Nanobody replacements against a putative pterin-4-alpha-carbinolamine dehydratase

A lone histidine stood on one helix of the binding site, in a surface that also held glutamates, lysines, aliphatic side chains and a loop near the N-terminus. The target was a putative pterin-4-alpha-carbinolamine dehydratase from Pseudomonadota, and the binder was a nanobody. Every structure and every effect on binding described here was computed, and none was measured.

Target sequence: MDLILKTCEPCKGDISPLTRAEAQNYINKTPMWTLSEGSNRIRREFKFVDYISALKFVNHVGNLSEAEGHHPEITFGWGYVNIEIFTHKINGLHENDFILASKINKVYS

Starting nanobody: DVQLQASGGGSVQAGGSLRLSCVASQNISIFDVVGWYRQVPGSQRERVALIFLDVKTYAGSVEGRFTISRDNAKNSIYLQMNNLKPEDSAVYYCRAINNGSYWGQGTQVTVSS

Folding the sequences together gives this model.
């Protein structure tokens, strides 16, 4: 089942984060996202022509994240948006992080 | 301020159908996300179905039985509920999101076995 067709589900705090091998398998399904050195975060930079287009993208991602109940860290400026995703309850990666990443890619395309 | 008015709830026997409607006070095309949630007393509100861009997603418990749609011309969001089960009994809330989260007041669905 494609990640984009899934919804982010509440994460139980007593589960273990995805292993490096599991996270690597998921990252292959989310083009242009990179796995952090500790395999506990995913990140992508998005490029834009100006500040207004970046801001519009930030707002769309914000609306999506609120609907999913899963929230990324976003930093943006003139011509760029940097997004980092992880699951705070487990201080690491969960399927939800990749579900959200796949949907953010759809916003950009 | 955006107001959402949910309707269409009622009592039906298991296997029956209902169609929920949610009318927005503003142009619904401005909302990045629209959806339906449900809540039984004592539980958290759970997501039932969402529309994000052209993508419709469903909770596993309702997939294949429920269909979400939107009609921008009528400023309306719908939830067609088929083959209803007693565990579908809940208050159903519509939700719309665009730099703010707006909720309908809910419509009760009761499915008797």

Residues were numbered sequentially along each chain, without an antibody numbering scheme. In the starting model, the nanobody's CDR1 and CDR3 lay along the target helix carrying H60, N63 and A67. CDR2 met target I4, L5, T7, L64, K103, K106 and V107, while framework residues Y37 and R47 hydrogen-bonded to the target backbone. All replacements were in the nanobody, and each mutant was made from and compared with the running best, initially the starting design.

Mutant 1. D32S+T57L changed two loops. In CDR1, D32 had rested against target H60 and N63 and hydrogen-bonded to both, while T57 in CDR2 had touched target L5 and T7. The mutant was predicted to bind much more weakly and was dropped. S32 kept only the bond to N63, L57 lay against target I4 and K103 instead, and nanobody D54 lost its salt bridge to target K106. Either the lost histidine contact or the bulkier side chain at 57 could have been responsible.

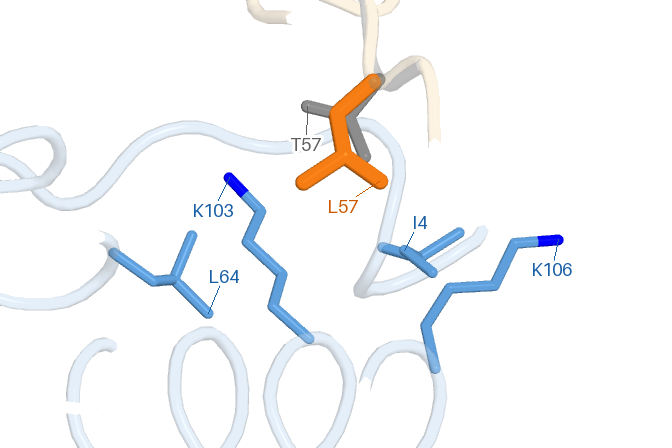
T57L near target I4, L64, K103 and K106, with the old binder laid onto the new pose, the old side chain in gray, the new one in orange and target residues in blue. Dashes in these pictures mark polar contacts in a single prediction; some don't hold up in repeat predictions, and the text doesn't count them.

Mutant 2. D32E lengthened the acidic side chain facing target H60 and N63 by one methylene. Predicted binding was about the same, and the starting design remained the running best. E32 hydrogen-bonded to both partners and still leaned on H60. This suggested that the position could accommodate extra length when the carboxylate was preserved.

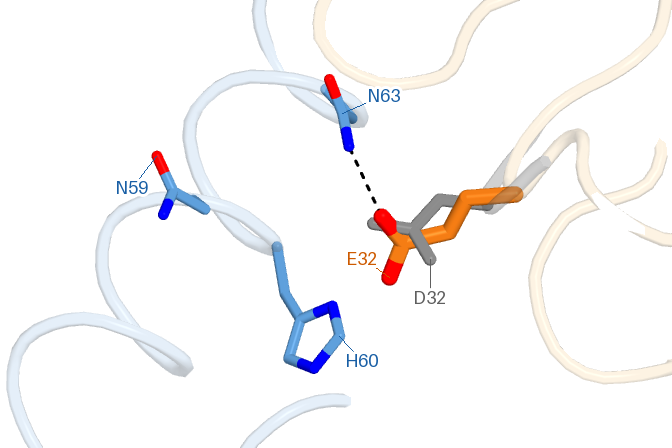
D32E beside target N59, H60 and N63.

Mutant 3. F52W+L53A altered neighbors in CDR2, where F52 had sat against target L64, K103 and V107, and L53 against K106. The pair was expected to help and became the running best. W52 retained the phenylalanine's partners and also reached target I4 and K106, while A53 only grazed K106. The larger indole probably covered more of this patch of aliphatic residues and lysine stems, although its effect was not separated from that of the alanine. The gain came despite the loss of the nanobody's D54 salt bridge and of the hydrogen bond from D32 to target H60.

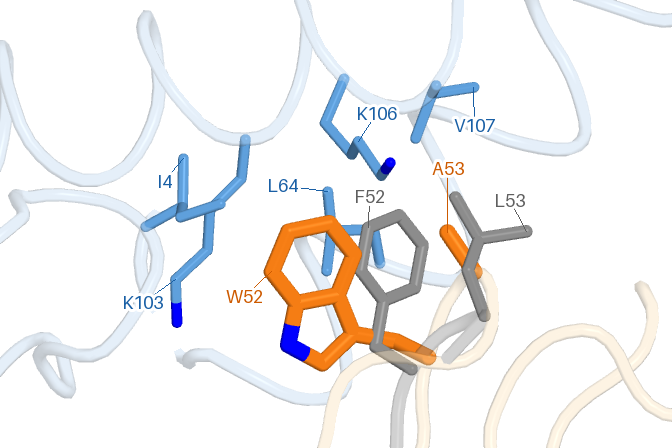
F52W+L53A with target I4, L64, K103, K106 and V107.

Mutant 4. V33G+N99R replaced a CDR1 valine that had touched target A67 and a CDR3 asparagine that had lain against target N59 and hydrogen-bonded to N63. Much weaker binding was predicted, and the mutant was discarded. No reliable bound arrangement emerged, so its contacts could not be read. Glycine may have loosened CDR1, or the long, charged arginine may have fitted poorly against the helix.

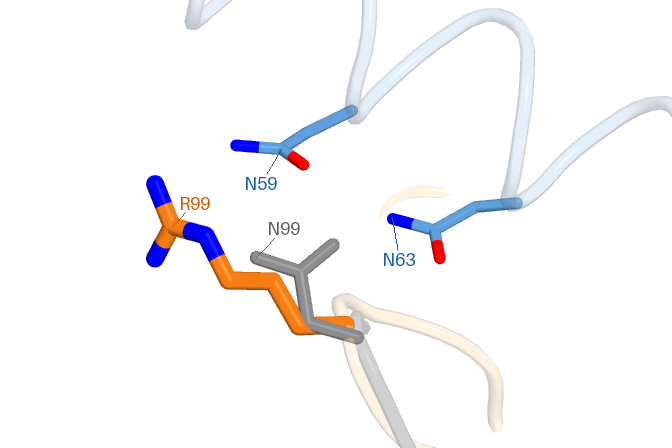
N99R near target N59 and N63, with the mutant laid onto the earlier design's pose.

Mutant 5. D32N exchanged a carboxylate for an amide of similar size. In the running best, D32 had touched target H60 and N63 and hydrogen-bonded to N63. This replacement was expected to hurt and was not kept. N32 still touched H60 and bonded to N63, but nanobody V33 slipped off target A67 and N99 lost a hydrogen bond to N63. Given that glutamate had been tolerated, the negative charge seemed useful, perhaps because the histidine could carry some positive charge.

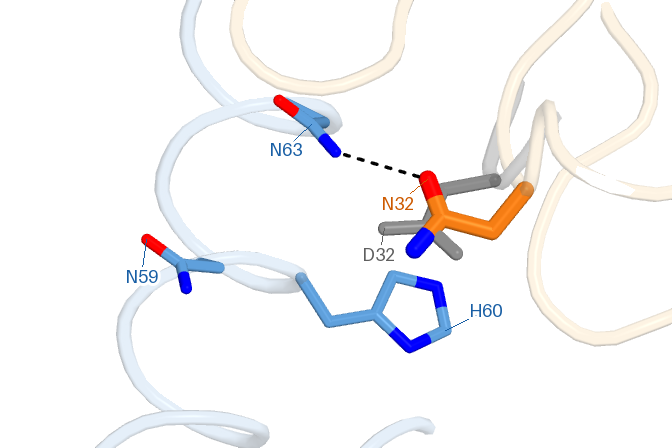
D32N with target N59, H60 and N63.

Mutant 6. V55I+N98Q enlarged two side chains slightly. V55 in CDR2 had rested on target K106, and N98 in CDR3 had only brushed target N63. The prediction showed no clear change in binding, so the running best stood. I55 added a contact with target I4, and Q98 stayed at the fringe of N63. Both positions appeared to have room for a conservative change, with little to gain from it.

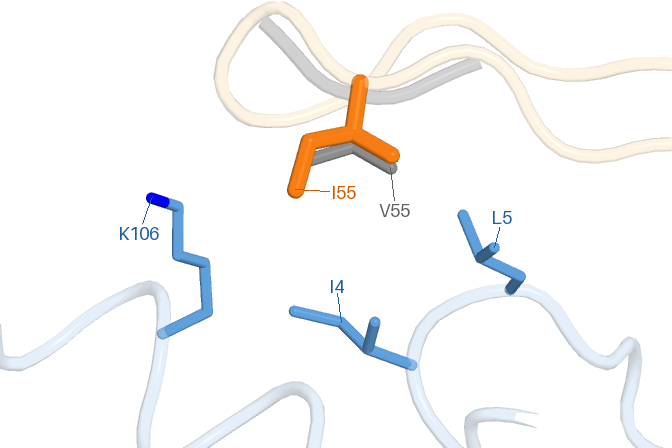
V55I beside target I4, L5 and K106.

Mutant 7. K56N+Y58W changed the part of CDR2 beside the target's N-terminal segment. K56 had made only glancing contact with target L5, and Y58 had formed a backbone hydrogen bond with target T7. This mutant was predicted to bind more tightly and was carried forward. N56 remained peripheral, whereas W58 lay against L5 and made backbone-to-backbone hydrogen bonds with L5 and T7. Nanobody L50 also gained contact with target T7 and E68, and D32 recovered its bond to H60. The indole may have steadied a strand-like pairing between the chains, but removing the lysine's charge could also have contributed.

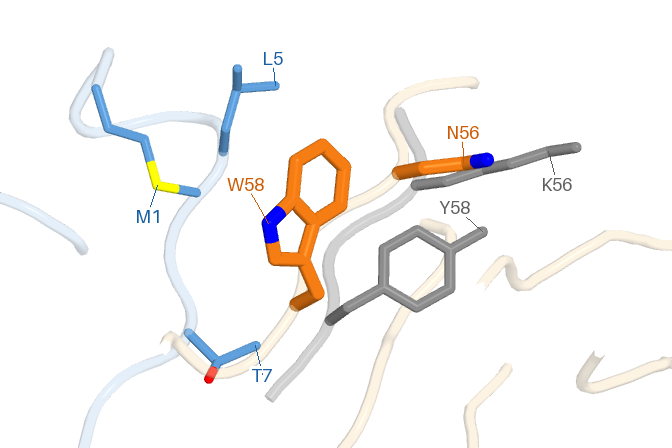
K56N+Y58W with target M1, L5 and T7.

Mutant 8. T57L was tried alone, replacing a threonine that by then touched target L5 and K103 and hydrogen-bonded to K103. It was expected to hurt badly and was set aside. L57 touched K103 without bonding to it, nanobody W58 lost its backbone bond with L5, and L50 came away from target T7 and E68. A larger side chain with no hydroxyl seemed to pry apart the neighboring contacts, which may also have accounted for some of the loss in mutant 1.

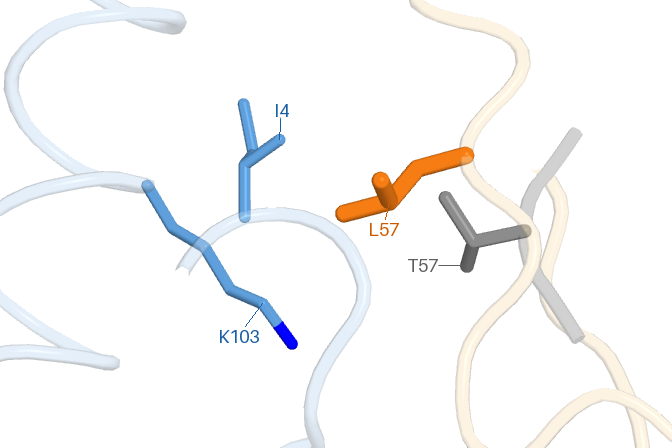
T57L near target I4 and K103, with the old binder laid onto the new pose.

Mutant 9. D32T put a neutral, beta-branched residue in place of the aspartate that touched and hydrogen-bonded to target H60 and N63. The model predicted far weaker binding, and D32 was retained. T32 bonded only to N63, as the serine had. Contacts also disappeared in CDR2, including that of nanobody W58 with target L5. A short hydroxyl side chain apparently could not engage the histidine, and the effect seemed to spread across the interface.

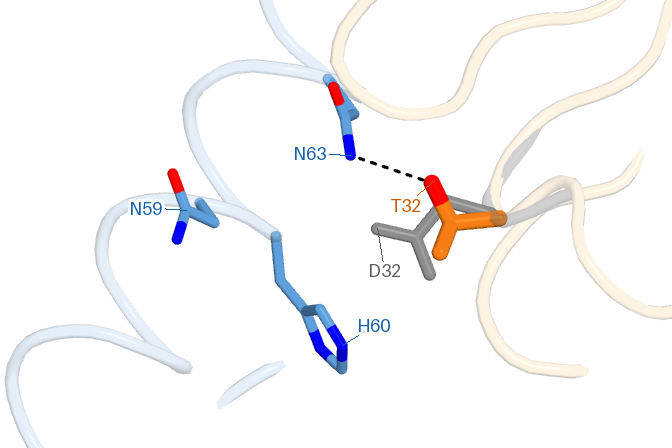
D32T beside target N59, H60 and N63.

Mutant 10. T57V+N99T removed the hydroxyl from T57, which had touched target L5 and bonded to K103, and shortened N99, which had hydrogen-bonded to target N63. Together the replacements were expected to hurt severely, and neither was kept. V57 touched target L5 and T7 but lost K103, T99 scarcely reached N63, and nanobody L50 again left T7 and E68. Since valine has nearly the shape of threonine, the result was consistent with a need for the hydroxyl, though the lost bonds at 99 offered an equally plausible cause.

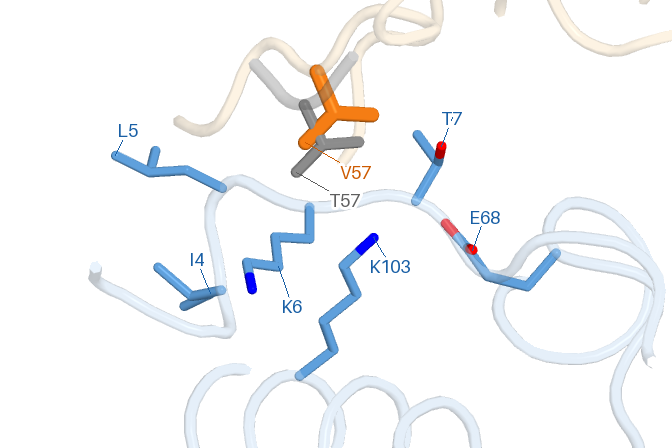
T57V among target I4, L5, K6, T7, E68 and K103.

Mutant 11. L50G removed a CDR2 side chain that had nestled against target T7, A67 and E68. The mutant was predicted to bind much more weakly and was dropped. G50 made no persistent contact. Nanobody R47 rearranged, gaining a salt bridge to E68 but losing its bonds to the backbone of target C8 and E68 and approaching the like-charged K103. The leucine probably filled the space between the target's loop and helix and helped hold the arginine in position.

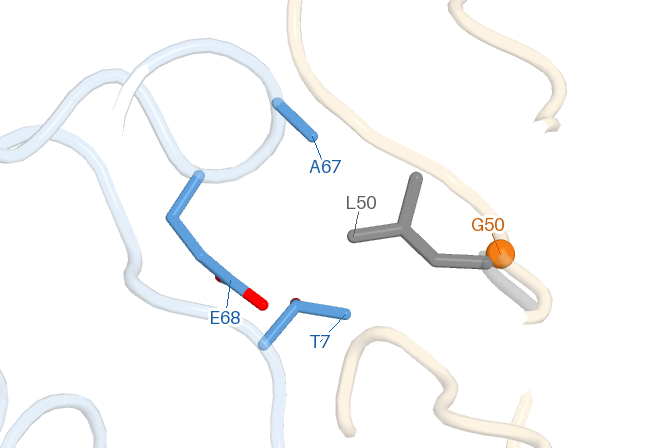
L50G with target T7, A67 and E68.

Mutant 12. T57S took a methyl group from the threonine that touched target L5 and K103 and hydrogen-bonded to K103. Tighter binding was predicted, and the mutant became the running best. S57 kept the L5 contact and the K103 bond and added a hydrogen bond to the backbone of target I4. Without the methyl, the hydroxyl presumably had more freedom to meet both partners. Together with the leucine and valine mutants, this pointed to a confined, polar position.

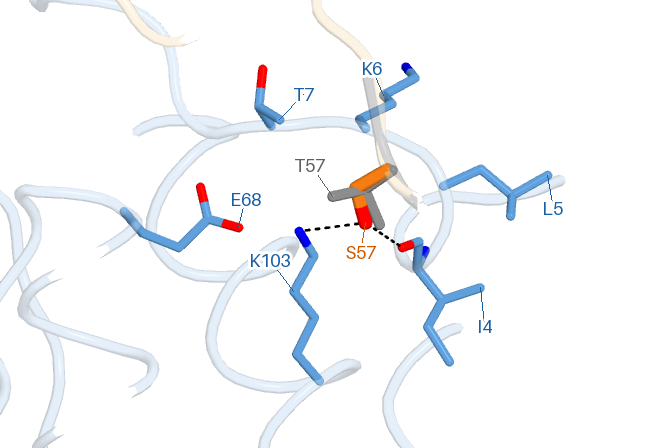
T57S among target I4, L5, K6, T7, E68 and K103.

Mutant 13. D32T+S57F replaced the aspartate bonded to target H60 and N63 and the serine bonded to target I4 and K103. The combination was expected to hurt greatly and went no further. The model could not place this nanobody on the target with confidence. D32T had already been very unfavorable alone, so the phenylalanine's share was unknown, although a large nonpolar ring seemed unlikely to suit a position where leucine had fared poorly.

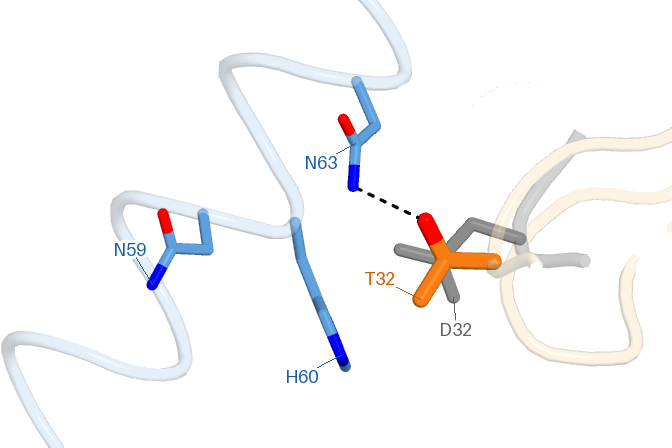
D32T near target N59, H60 and N63.

Mutant 14. D32L+N99W introduced hydrophobic residues along the helix, where D32 had bonded to target H60 and N63, and N99 had touched N59 and bonded to N63. This mutant was predicted to bind more weakly and was not adopted. L32 lay against H60 and N63 without hydrogen bonds, while W99 kept the N59 contact and only the backbone bond to N63. The loss was milder than for D32T, possibly because leucine still covered the histidine, but the accompanying tryptophan prevented a clean comparison.

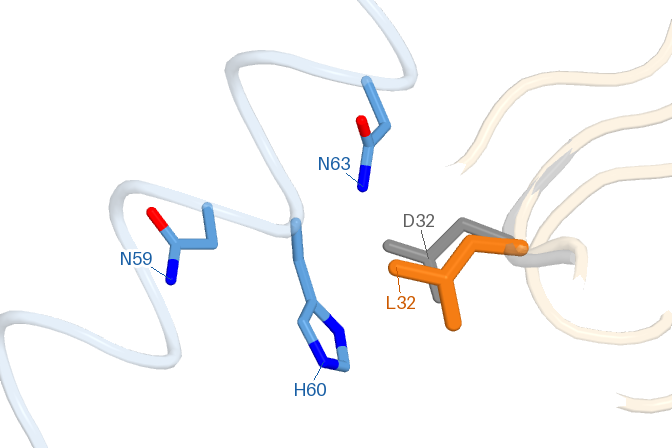
D32L beside target N59, H60 and N63.

Mutant 15. R95N replaced a CDR3 arginine that had formed a salt bridge with target E66 and a hydrogen bond to its backbone. Predicted binding was essentially unchanged, and R95 stayed in the running best. N95 had no lasting target contact, while nanobody W58 picked up target M1. The salt bridge may have contributed little overall, as is common when charged groups must give up favorable contacts with water to pair.

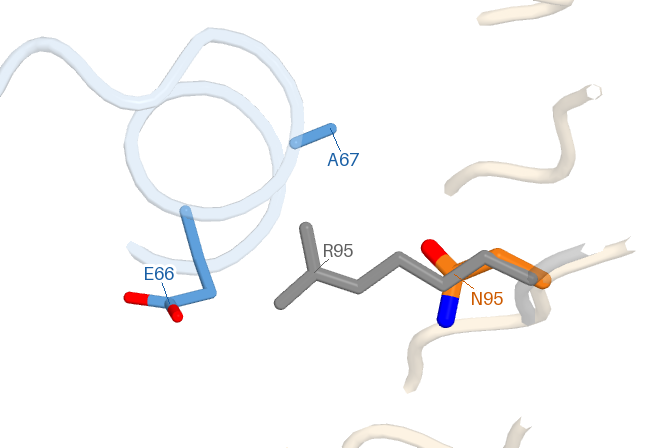
R95N with target E66 and A67.

Mutant 16. W52Q+S57A removed the indole that covered target I4, L64, K103, K106 and V107, along with the hydroxyl that bonded to I4 and K103. Binding was predicted to be far weaker, and both original residues were kept. The nanobody shifted on the target: Q52 bonded to the backbone of target H60, A57 had no stable contact, and W58 moved onto L64 and K103, losing its backbone bond with L5. The two replacements together apparently left CDR2 without its anchors, though their separate costs were unresolved.

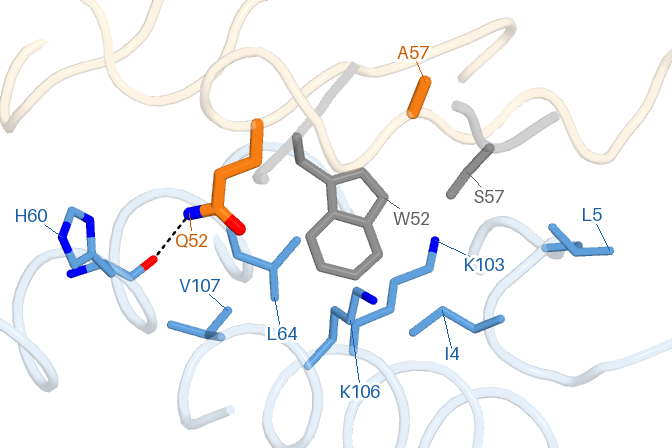
W52Q+S57A with target I4, L5, H60, L64, K103, K106 and V107.

Mutant 17. V55G+I97R changed the CDR2 valine resting on target K106 and the CDR3 isoleucine lying across target N63, E66 and A67. A large drop in binding was predicted, leaving the running best unchanged. No dependable model of the complex was obtained. Arginine may have been too long and polar for the shallow helical surface despite the nearby glutamate, or glycine may have made CDR2 too flexible.

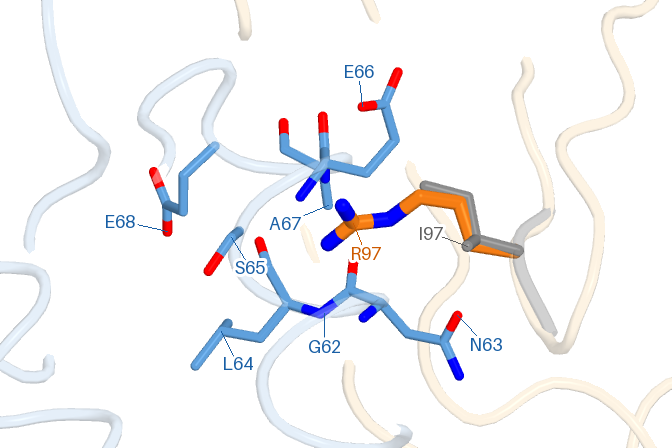
I97R near target N63, E66 and A67, with the mutant laid onto the earlier design's pose.

Mutant 18. A59F enlarged a nanobody alanine whose backbone had hydrogen-bonded to target T7. The replacement was expected to hurt considerably and was discarded. F59 lay against T7, but nanobody Y37 lost its bond to the backbone of target A67, R47 lost its close contact with E68, and L50 left T7. The ring probably acted as a wedge, making one contact at the expense of those around it.

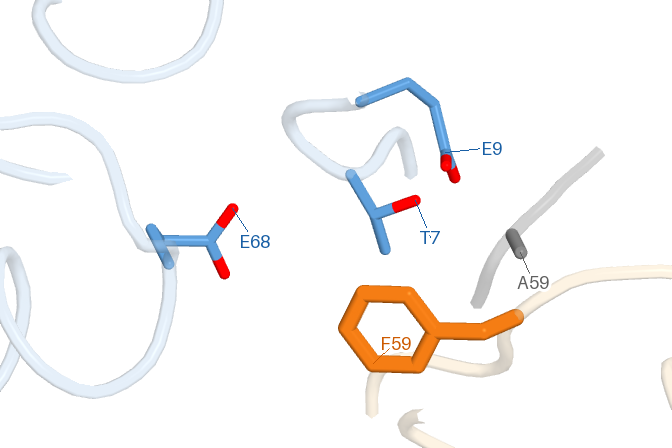
A59F beside target T7, E9 and E68.

Mutant 19. V55Y+I97L revisited the valine on target K106 and the isoleucine on target N63, E66 and A67. The mutant was predicted to bind about as tightly as the running best and did not displace it. Y55 touched target I4 as well as K106, and L97 kept the isoleucine's partners. As with V55I, reaching I4 from position 55 brought no evident benefit, while position 97 appeared to accept another aliphatic residue of the same size.

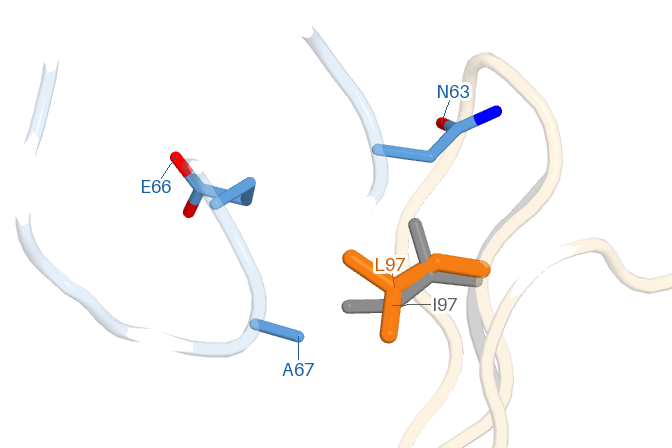
I97L with target N63, E66 and A67.

The best design overall was mutant 12, which carried F52W+L53A+K56N+T57S+Y58W, all in CDR2. It was predicted to bind much more tightly than the starting nanobody, and its interface was modelled with confidence.

Final nanobody: DVQLQASGGGSVQAGGSLRLSCVASQNISIFDVVGWYRQVPGSQRERVALIWADVNSWAGSVEGRFTISRDNAKNSIYLQMNNLKPEDSAVYYCRAINNGSYWGQGTQVTVSS

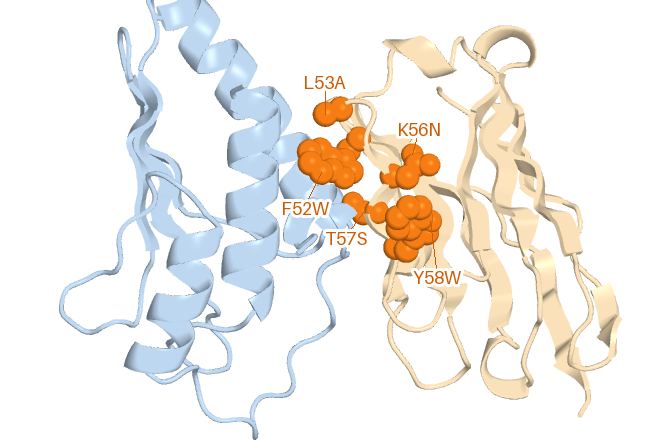
The whole final complex, with the target in pale blue, the nanobody in pale orange and the side chains that differ from the start as orange spheres.

The predictions favored a binder whose CDR2 fitted closely against the target's N-terminal segment and the adjoining helices. That meant a large aromatic at nanobody position 52 over target I4, L64, K103, K106 and V107, and tryptophan at 58 against target L5, with backbone pairing to L5 and T7. Both tryptophans arrived alongside another replacement, so their individual contributions remained inferred. Position 57 favored a small hydroxyl side chain, serine over threonine, between target K103 and the backbone of I4. Position 50 favored leucine over glycine against target T7, A67 and E68, and position 59 favored staying small.

Along the helix, the predictions favored a carboxylate at nanobody position 32 facing target H60 and N63, with aspartate and glutamate about equal. An aliphatic residue at 97 and asparagine at 99 were the best-supported choices nearby, though they were varied only in pairs. Position 55 tolerated larger side chains, and the salt bridge from R95 to target E66 appeared dispensable. The changes to avoid were a neutral residue at 32, nonpolar bulk at 57, a ring at 59 and a cavity at 50, as well as the paired glycine and arginine replacements at 33 and 99 or at 55 and 97.